The starting design was a 71-residue minibinder that lay against its target, a phospholipase D-like domain-containing protein from Pasteurellaceae, mainly through its third helix. Every structure and outcome here was computed, and none came from an assay.

Target sequence: MYKFAIFLRKDAQPNFFRNIILSTLNNSYFDKYVLCSAFFQENKFSTSSEIISALNSTRTVNIDIYGLYRGTWNKQFNQFCSNLKNYYQNSSCSTNFYKFKPNSHAKIFIARKQNLPLISIIGSSNLSAGAFADRTSKERWNQECDVVIWDDSDSSSKKIIENMLENIPSELKSFIYISNYDQTYIASDISCLDKINELENLMKNNADIYPV

Starting design: VSPKLQKLLDQEDKASAKTLDNLDSSKSTVNRLADETVAAAEKVLEQARKDGDYEIIGFTLEARREIEALR

Folding the sequences together gives this model.
């Protein structure tokens, strides 16, 4: 059964968006990842360095990257893509890069095993310093709202989310809402799995291959 | 995109590039460059609202937020 949790980032720590993504990338159980962001960063804070540190190059895995933005921020995205391509080019990790057509601001993470979408994050958080960096309360950080969706019947996915939730300070519990996905309430005959698959298909249909 | 809006977008992009290229500078220098970029973004927003260009409004609001996170 799919569950979801809504996170409001009230403080610099804990950063659930960062922690779930890095824990999921570090877990060799998954065989495919999708990373979608409007902004990426490769200067003082390097998003590619975070990915590389978590995703071991010995894994047999596919990672799809979707980006958008223009001007100097497209230069950051290009550098991010180049850094990943160069690092993984002689490995069993396959990287694919896409650029959205102009009107997408989607921020999406999906982790799959054998085509099943097991952990997903959808929300406001870009893969850039304000949302993704490991920041203290004395540094600038962004308030963000993200929804994590997971298949709670999958033991590997359940463990990742439970490990994250078990360490939440009691004063922060009011900023986290957890529920089962209920198809009957939303008057939909489409499963959570099918909705996540439709989302990824819409992304791919609204994007072009980005040659790196 | 109108010629006026394009000129302002180019100015915002140059300011953003300068901020991003100088993040290893002093905190006061980075803050000054971020201030200049935010000011350029505000001019883009003003013109984009007049033009009804909602794609540029959305872009510029997000880009401004990303610059603020660099301070």
């Amino acid at each position: 059964m799919y569950k979801f949790a809504i996170f409001l980032r009230k403080d610099a720590q804990p950063n659930f968006f960062r922690n779930i993504i890095l824990s999921t990338l570090n877990n060799s159980y998954f065989d495919k990842y999708v990373l979608c962001s409007a902004f990426f960063q490769e200067n003082k804070f390097s998003t590619s360095s975070e990915i590389i540190s978590a995703l071991n190059s010995t894994r047999t895995v596919n990672i799809d990257i979707y980006g958008l933005y223009r001007g100097t921020w497209n230069k950051q995205f290009n550098q991010f893509c180049s850094n990943l391509k160069n690092y993984y080019q002689n490995s069993s990790c396959s990287t694919n890069f896409y650029k959205f057509k102009p009107n997408s601001h989607a921020k999406i993470f999906i982790a799959r095993k054998q085509n099943l979408p097991l952990i997903s994050i959808i929300g406001s958080s870009n893969l850039s310093a304000g949302a993704f960096a490991d920041r203290t309360s004395k540094e600038r950080w962004n308030q963000e709202c993200d929804v994590v969706i997971w298949d709670d019947s999958d033991s590997s996915s359940k463990k990742i989310i439970e490990n994250m939730l078990e360490n939440i300070p009691s004063e922060l519990k009011s900023f986290i809402y957890i529920s089962n996905y209920d198809q009957t309430y939303i008057a939909s005959d489409i499963s959570c799995l099918d909705k996540i698959n439709e989302l990824e298909n819409l992304m791919k249909n609204n994007a072009d291959i980005y040659p790196v | 995109v109108s010629p006026k809006l394009q000129k302002l977008l180019d100015q915002e992009d140059k300011a953003s590039a300068k901020t991003l290229d100088n993040l290893d500078s002093s905190k006061s220098t980075v803050n000054r460059l971020a201030d200049e970029t935010v000011a350029a973004a505000e001019k883009v927003l003003e013109q984009a609202r007049k033009d009804g260009d909602y794609e540029i409004i959305g872009f510029t609001l997000e880009a401004r937020r990303e610059i603020e996170a660099l301070r």

On helix 3, the binder's E62, R65 and E68 formed salt bridges with target K107, E144 and R140, respectively. Binder E66 rested against target F39 and W73 and hydrogen-bonded to N126 and S128. From helix 1, D13 and L20 reached the target loop carrying T72 and W73. Each step swapped binder residues in the incumbent, the best design so far.

## Step 1: L23->S and E62->D

With L23->S and E62->D, predicted binding improved. The shorter D62 kept the contact with target F39 and the salt bridge to K107, and added a hydrogen bond to N126. In a binder loop, S23 stayed against target N43 but let go of K44. Neither swap could be credited alone, and both entered the incumbent.

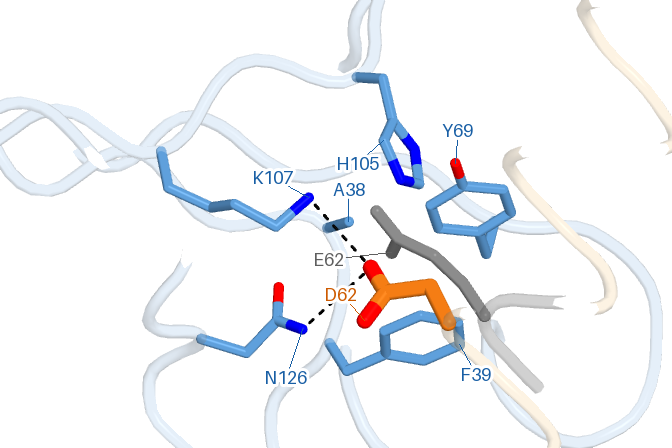
E62->D, with the old side chain gray, the new one orange, and target residues including F39, K107 and N126 blue. Only one of the repeated predictions is pictured each time, with dashes for its possible hydrogen bonds; the text follows the consensus of the predictions, so the two can differ.

## Step 2: R65->Q and E66->F

Together, R65->Q and E66->F lowered modelled affinity. Q65 lost arginine's salt bridge to target E144 and its hydrogen bond to the S124 backbone. F66 still lay against target F39 and W73, but its ring could not replace the hydrogen bonds to N126 and S128. Either polar loss may have mattered, and the incumbent stayed.

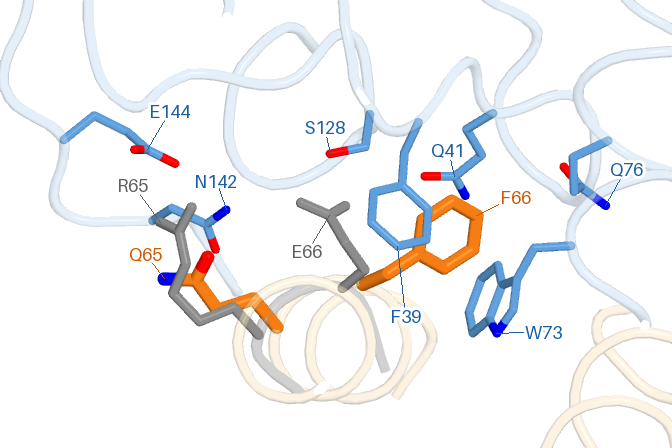
R65->Q and E66->F among target F39, W73, S128 and E144.

## Step 3: S16->D and R71->Y

Under S16->D and R71->Y, computed affinity moved sharply downward. On helix 1, S16 had only grazed target T72 and W73, while the binder's terminal R71 had leaned on target R140 despite their shared positive charge. The variant could not be placed reliably, leaving the cause unclear, and it was dropped.

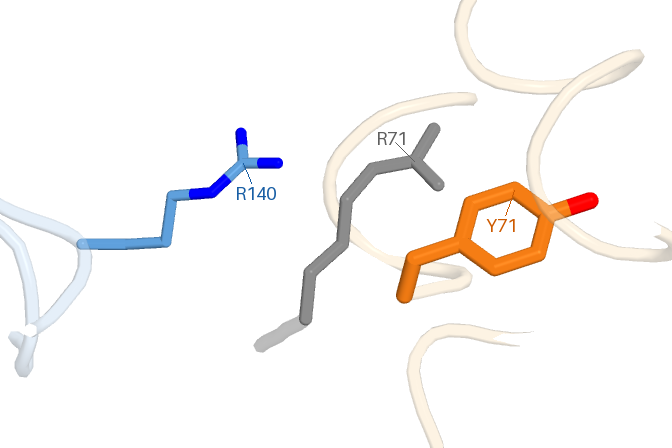
R71->Y beside target R140, laid onto the earlier design's pose.

## Step 4: D62->E and E66->L

For the variant with D62->E and E66->L, binding was predicted to deteriorate greatly. No dependable pose emerged. Leucine could not have made E66's hydrogen bonds to target N126 and S128, a plausible cost, but the return to glutamate at 62 may also have contributed. Neither swap was kept.

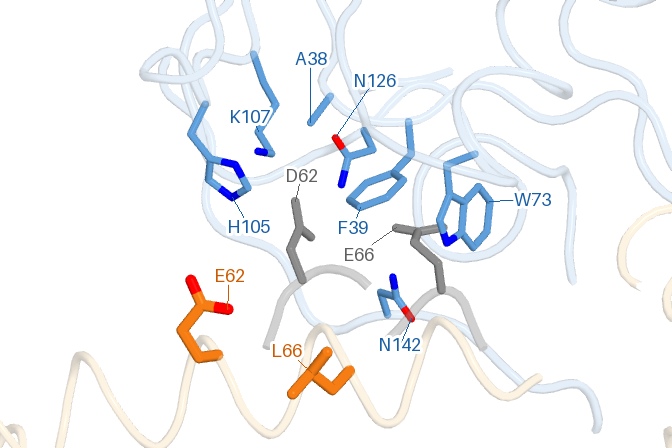
D62->E and E66->L on the earlier pose, with target F39, K107 and N126.

## Step 5: Q6->E

Here's what Q6->E did to this binder: it cut predicted affinity steeply. Q6, on helix 1, had made no consistent contact with the target, and the variant's placement was uncertain. The contacts offered no explanation, and the incumbent stood.

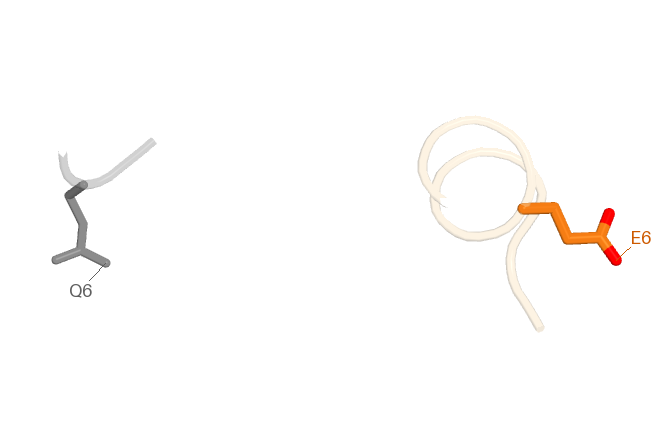
Q6->E on the earlier pose, with no target residue near enough to draw.

## Step 6: F59->Y

Under F59->Y, expected affinity hardly moved. On helix 3, phenylalanine had touched target F39 and R70, whereas tyrosine touched F39 and Y69. Either aromatic ring apparently served, with no clear benefit from the hydroxyl, so F59 remained.

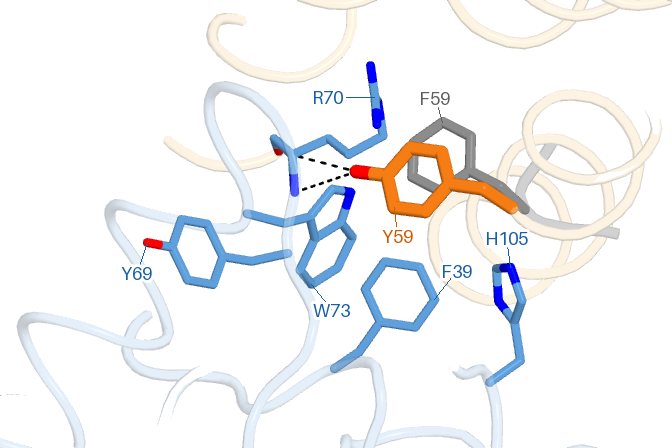
F59->Y near target F39, Y69 and R70.

## Step 7: E55->Y and L70->N

For the variant carrying E55->Y and L70->N, both on helix 3, modelled binding improved. E55 had touched only target N103, while the broad tyrosine ring also reached R70 and S104. Binder L70 had just brushed target Q41 and N43, and asparagine's amide hydrogen-bonded to both. Better packing, better polar matching or both could have helped, and the pair was carried forward.

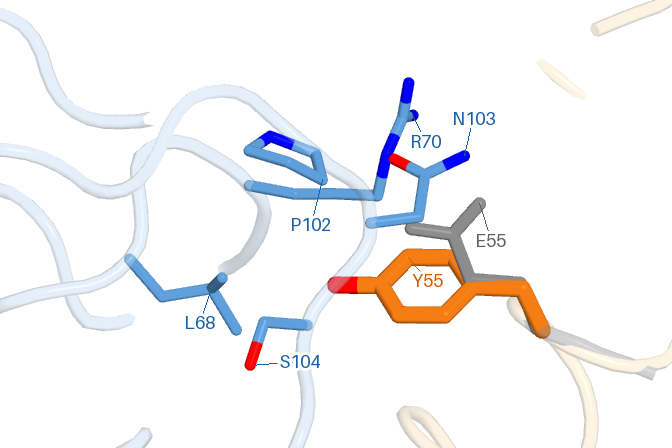
E55->Y with target R70, N103 and S104.

## Step 8: D13->P

D13->P reduced computed affinity drastically. D13 had sat against target T72 and hydrogen-bonded to its backbone. Proline lacks that polar side chain and tends to break helices, so it may have distorted helix 1, though there was no trustworthy pose to check. The swap was discarded.

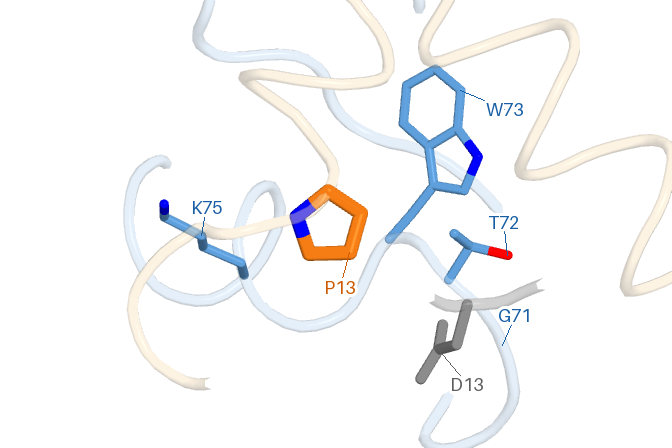
D13->P on the earlier pose, near target G71, T72 and W73.

## Step 9: E66->A

Under E66->A, predicted affinity moved downward. Alanine kept a contact with target W73 but lost F39 and the hydrogen bonds to N126, S128 and N142. Those interactions seemed to outweigh any repulsion between the glutamate and nearby target E144. The incumbent retained E66.

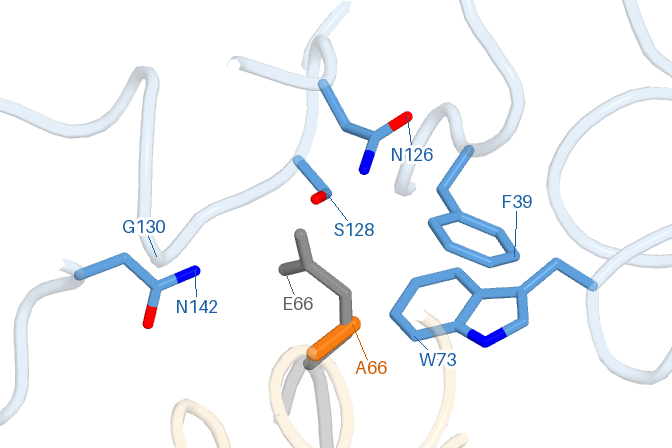
E66->A among target F39, W73, N126, S128 and N142.

## Step 10: S16->T and D62->V

With S16->T and D62->V, modelled binding deteriorated severely. T16 settled against target T72, which serine had only skimmed. V62 still touched target F39 but gave up the K107 salt bridge and the hydrogen bonds to H105 and N126. Losing the carboxylate looked the likelier cause, though this step did not separate the swaps. Both were dropped.

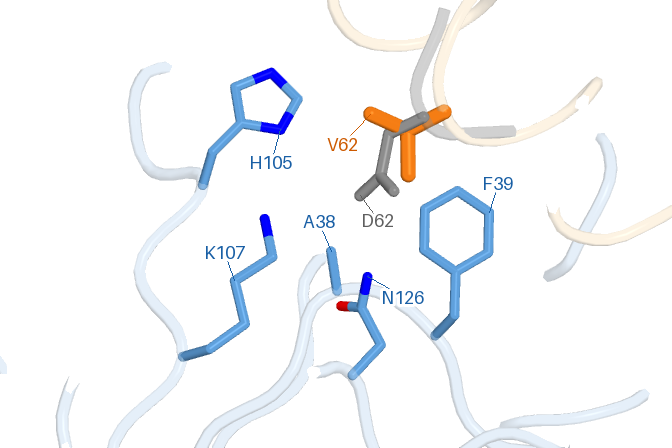
D62->V beside target F39, H105, K107 and N126.

## Step 11: L20->Y

Here's what L20->Y did: it lowered expected affinity. Leucine had nestled against target W73 and Q76, with its backbone hydrogen-bonded to N43. Tyrosine reached the backbone of target E42 but lost that N43 bond and the W73 contact. The larger ring perhaps fitted this spot less well, and L20 stayed.

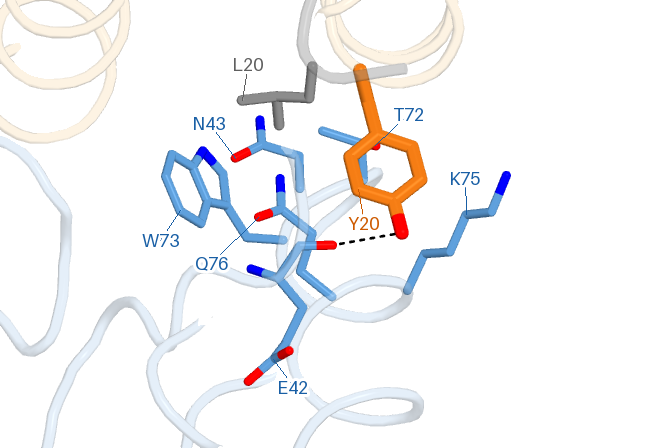
L20->Y with target E42, N43, W73 and Q76.

## Step 12: Q6->E

Under Q6->E, computed affinity moved upward. Where glutamine had found no lasting partner, E6 formed a salt bridge with target R70, and binder D13 gained a hydrogen bond to the backbone of target N74. The swap joined the incumbent.

The same swap had fared very badly in step 5, before the binder acquired Y55 and N70. Since Y55 also touched target R70, it may have helped position that arginine, although this remained an inference.

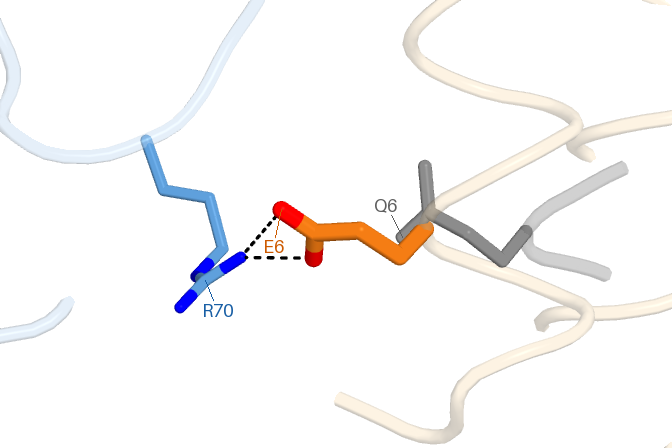
Q6->E beside target R70.

## Step 13: D13->S and A63->W

For the D13->S and A63->W variant, predicted binding became far weaker. D13 had hydrogen-bonded to target N74 and the W73 backbone, whereas serine scarcely reached G71 and T72. On helix 3, alanine had touched only target F39, and tryptophan spread onto T72 and W73 too. Lost bonds or added bulk could have been responsible, and neither swap survived.

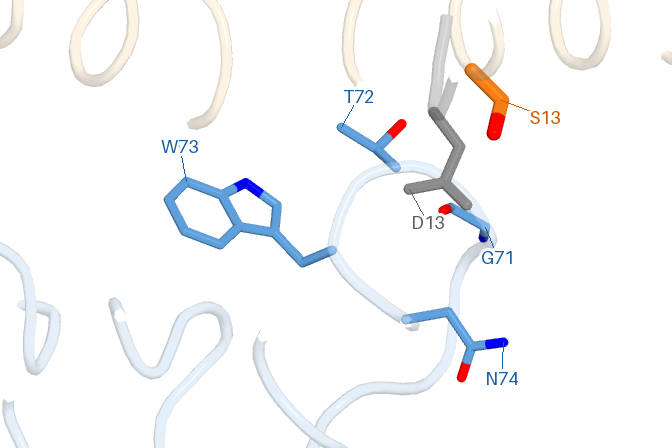
D13->S near target G71, T72, W73 and N74.

## Step 14: S16->A and A69->L

Combined, S16->A and A69->L greatly lowered modelled affinity. Binder position 16 only grazed target W73 either way. L69 lost alanine's backbone hydrogen bond to target R135 and pressed against G130, R140, W141 and N142. A bulkier residue may have nudged the end of helix 3, but the contacts did not settle the cause. The incumbent held.

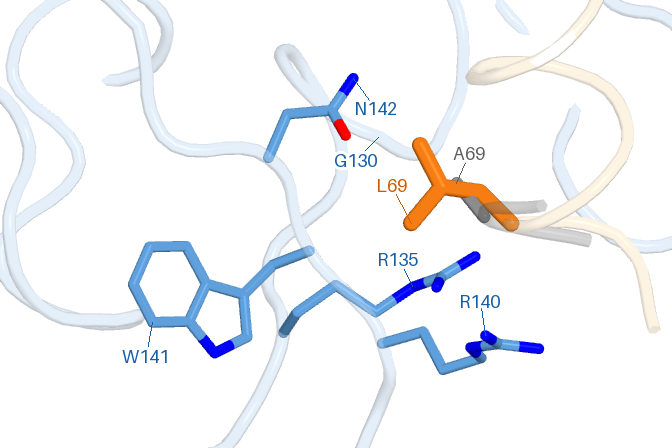
A69->L among target G130, R135, R140, W141 and N142.

## Step 15: D62->S

Under D62->S, expected affinity fell a long way. Serine preserved the contact with target F39 and the hydrogen bond to H105, but lost the N126 bond and the K107 salt bridge. This lone swap suggested that polarity was not enough and that the site favored a negative charge. D62 was retained.

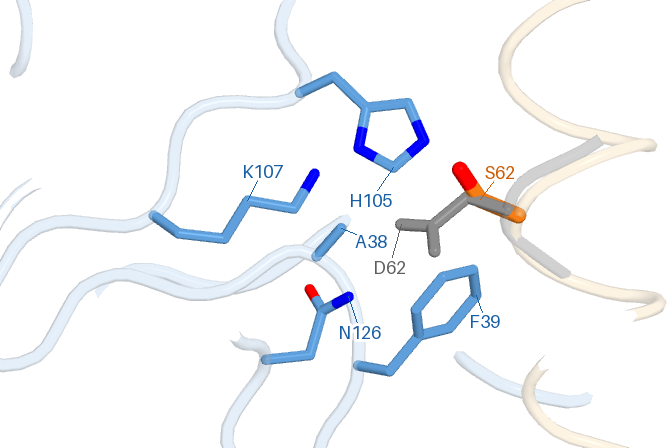
D62->S with target F39, H105, K107 and N126.

## Step 16: V1->Y and E68->Y

With V1->Y and E68->Y, computed binding deteriorated sharply. At the binder's N-terminus, tyrosine touched target R70 as valine had. Y68 traded the salt bridge with target R140 for a glancing contact. The pose also shifted, and binder D13 lost its hold on target N74. The damage could not be assigned to one swap, and both were rejected.

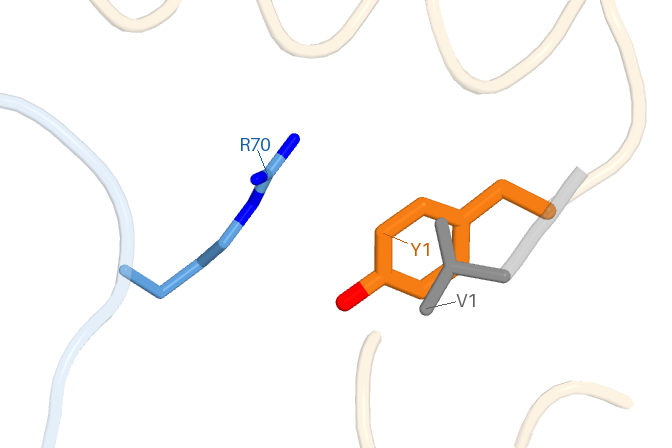
V1->Y next to target R70.

## The final design

The best design came from step 12 and carried Q6->E, L23->S, E55->Y, E62->D and L70->N. It was predicted to bind far better than the start, with a confidently modelled interface.

Final sequence: VSPKLEKLLDQEDKASAKTLDNSDSSKSTVNRLADETVAAAEKVLEQARKDGDYYIIGFTLDARREIEANR

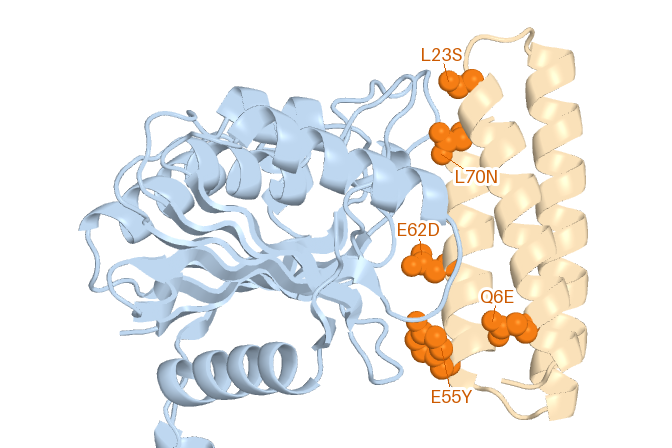
The final complex, with the target pale blue, the binder pale orange and side chains that differ from the start as orange spheres.

## What this target wants

The predictions favored a helix 3 that brought acidic side chains to the polar groups around target F39. The clearest cases were aspartate at binder position 62, facing target H105, K107 and N126, and glutamate at 66, facing target N126, S128 and N142. Either phenylalanine or tyrosine suited binder position 59. Y55 and N70 were favored as a pair, while support for charged R65 and E68 and small A63 and A69 also came only from paired swaps.

On helix 1, the predictions favored D13 bonding to the target backbone around W73, and leucine at 20 against that residue's ring. Glutamate at 6, paired with target R70, helped only once the binder had Y55 and N70.

They argued against removing the acids at binder positions 62 and 66, placing proline at 13, and adding bulk at the expense of existing hydrogen bonds or salt bridges.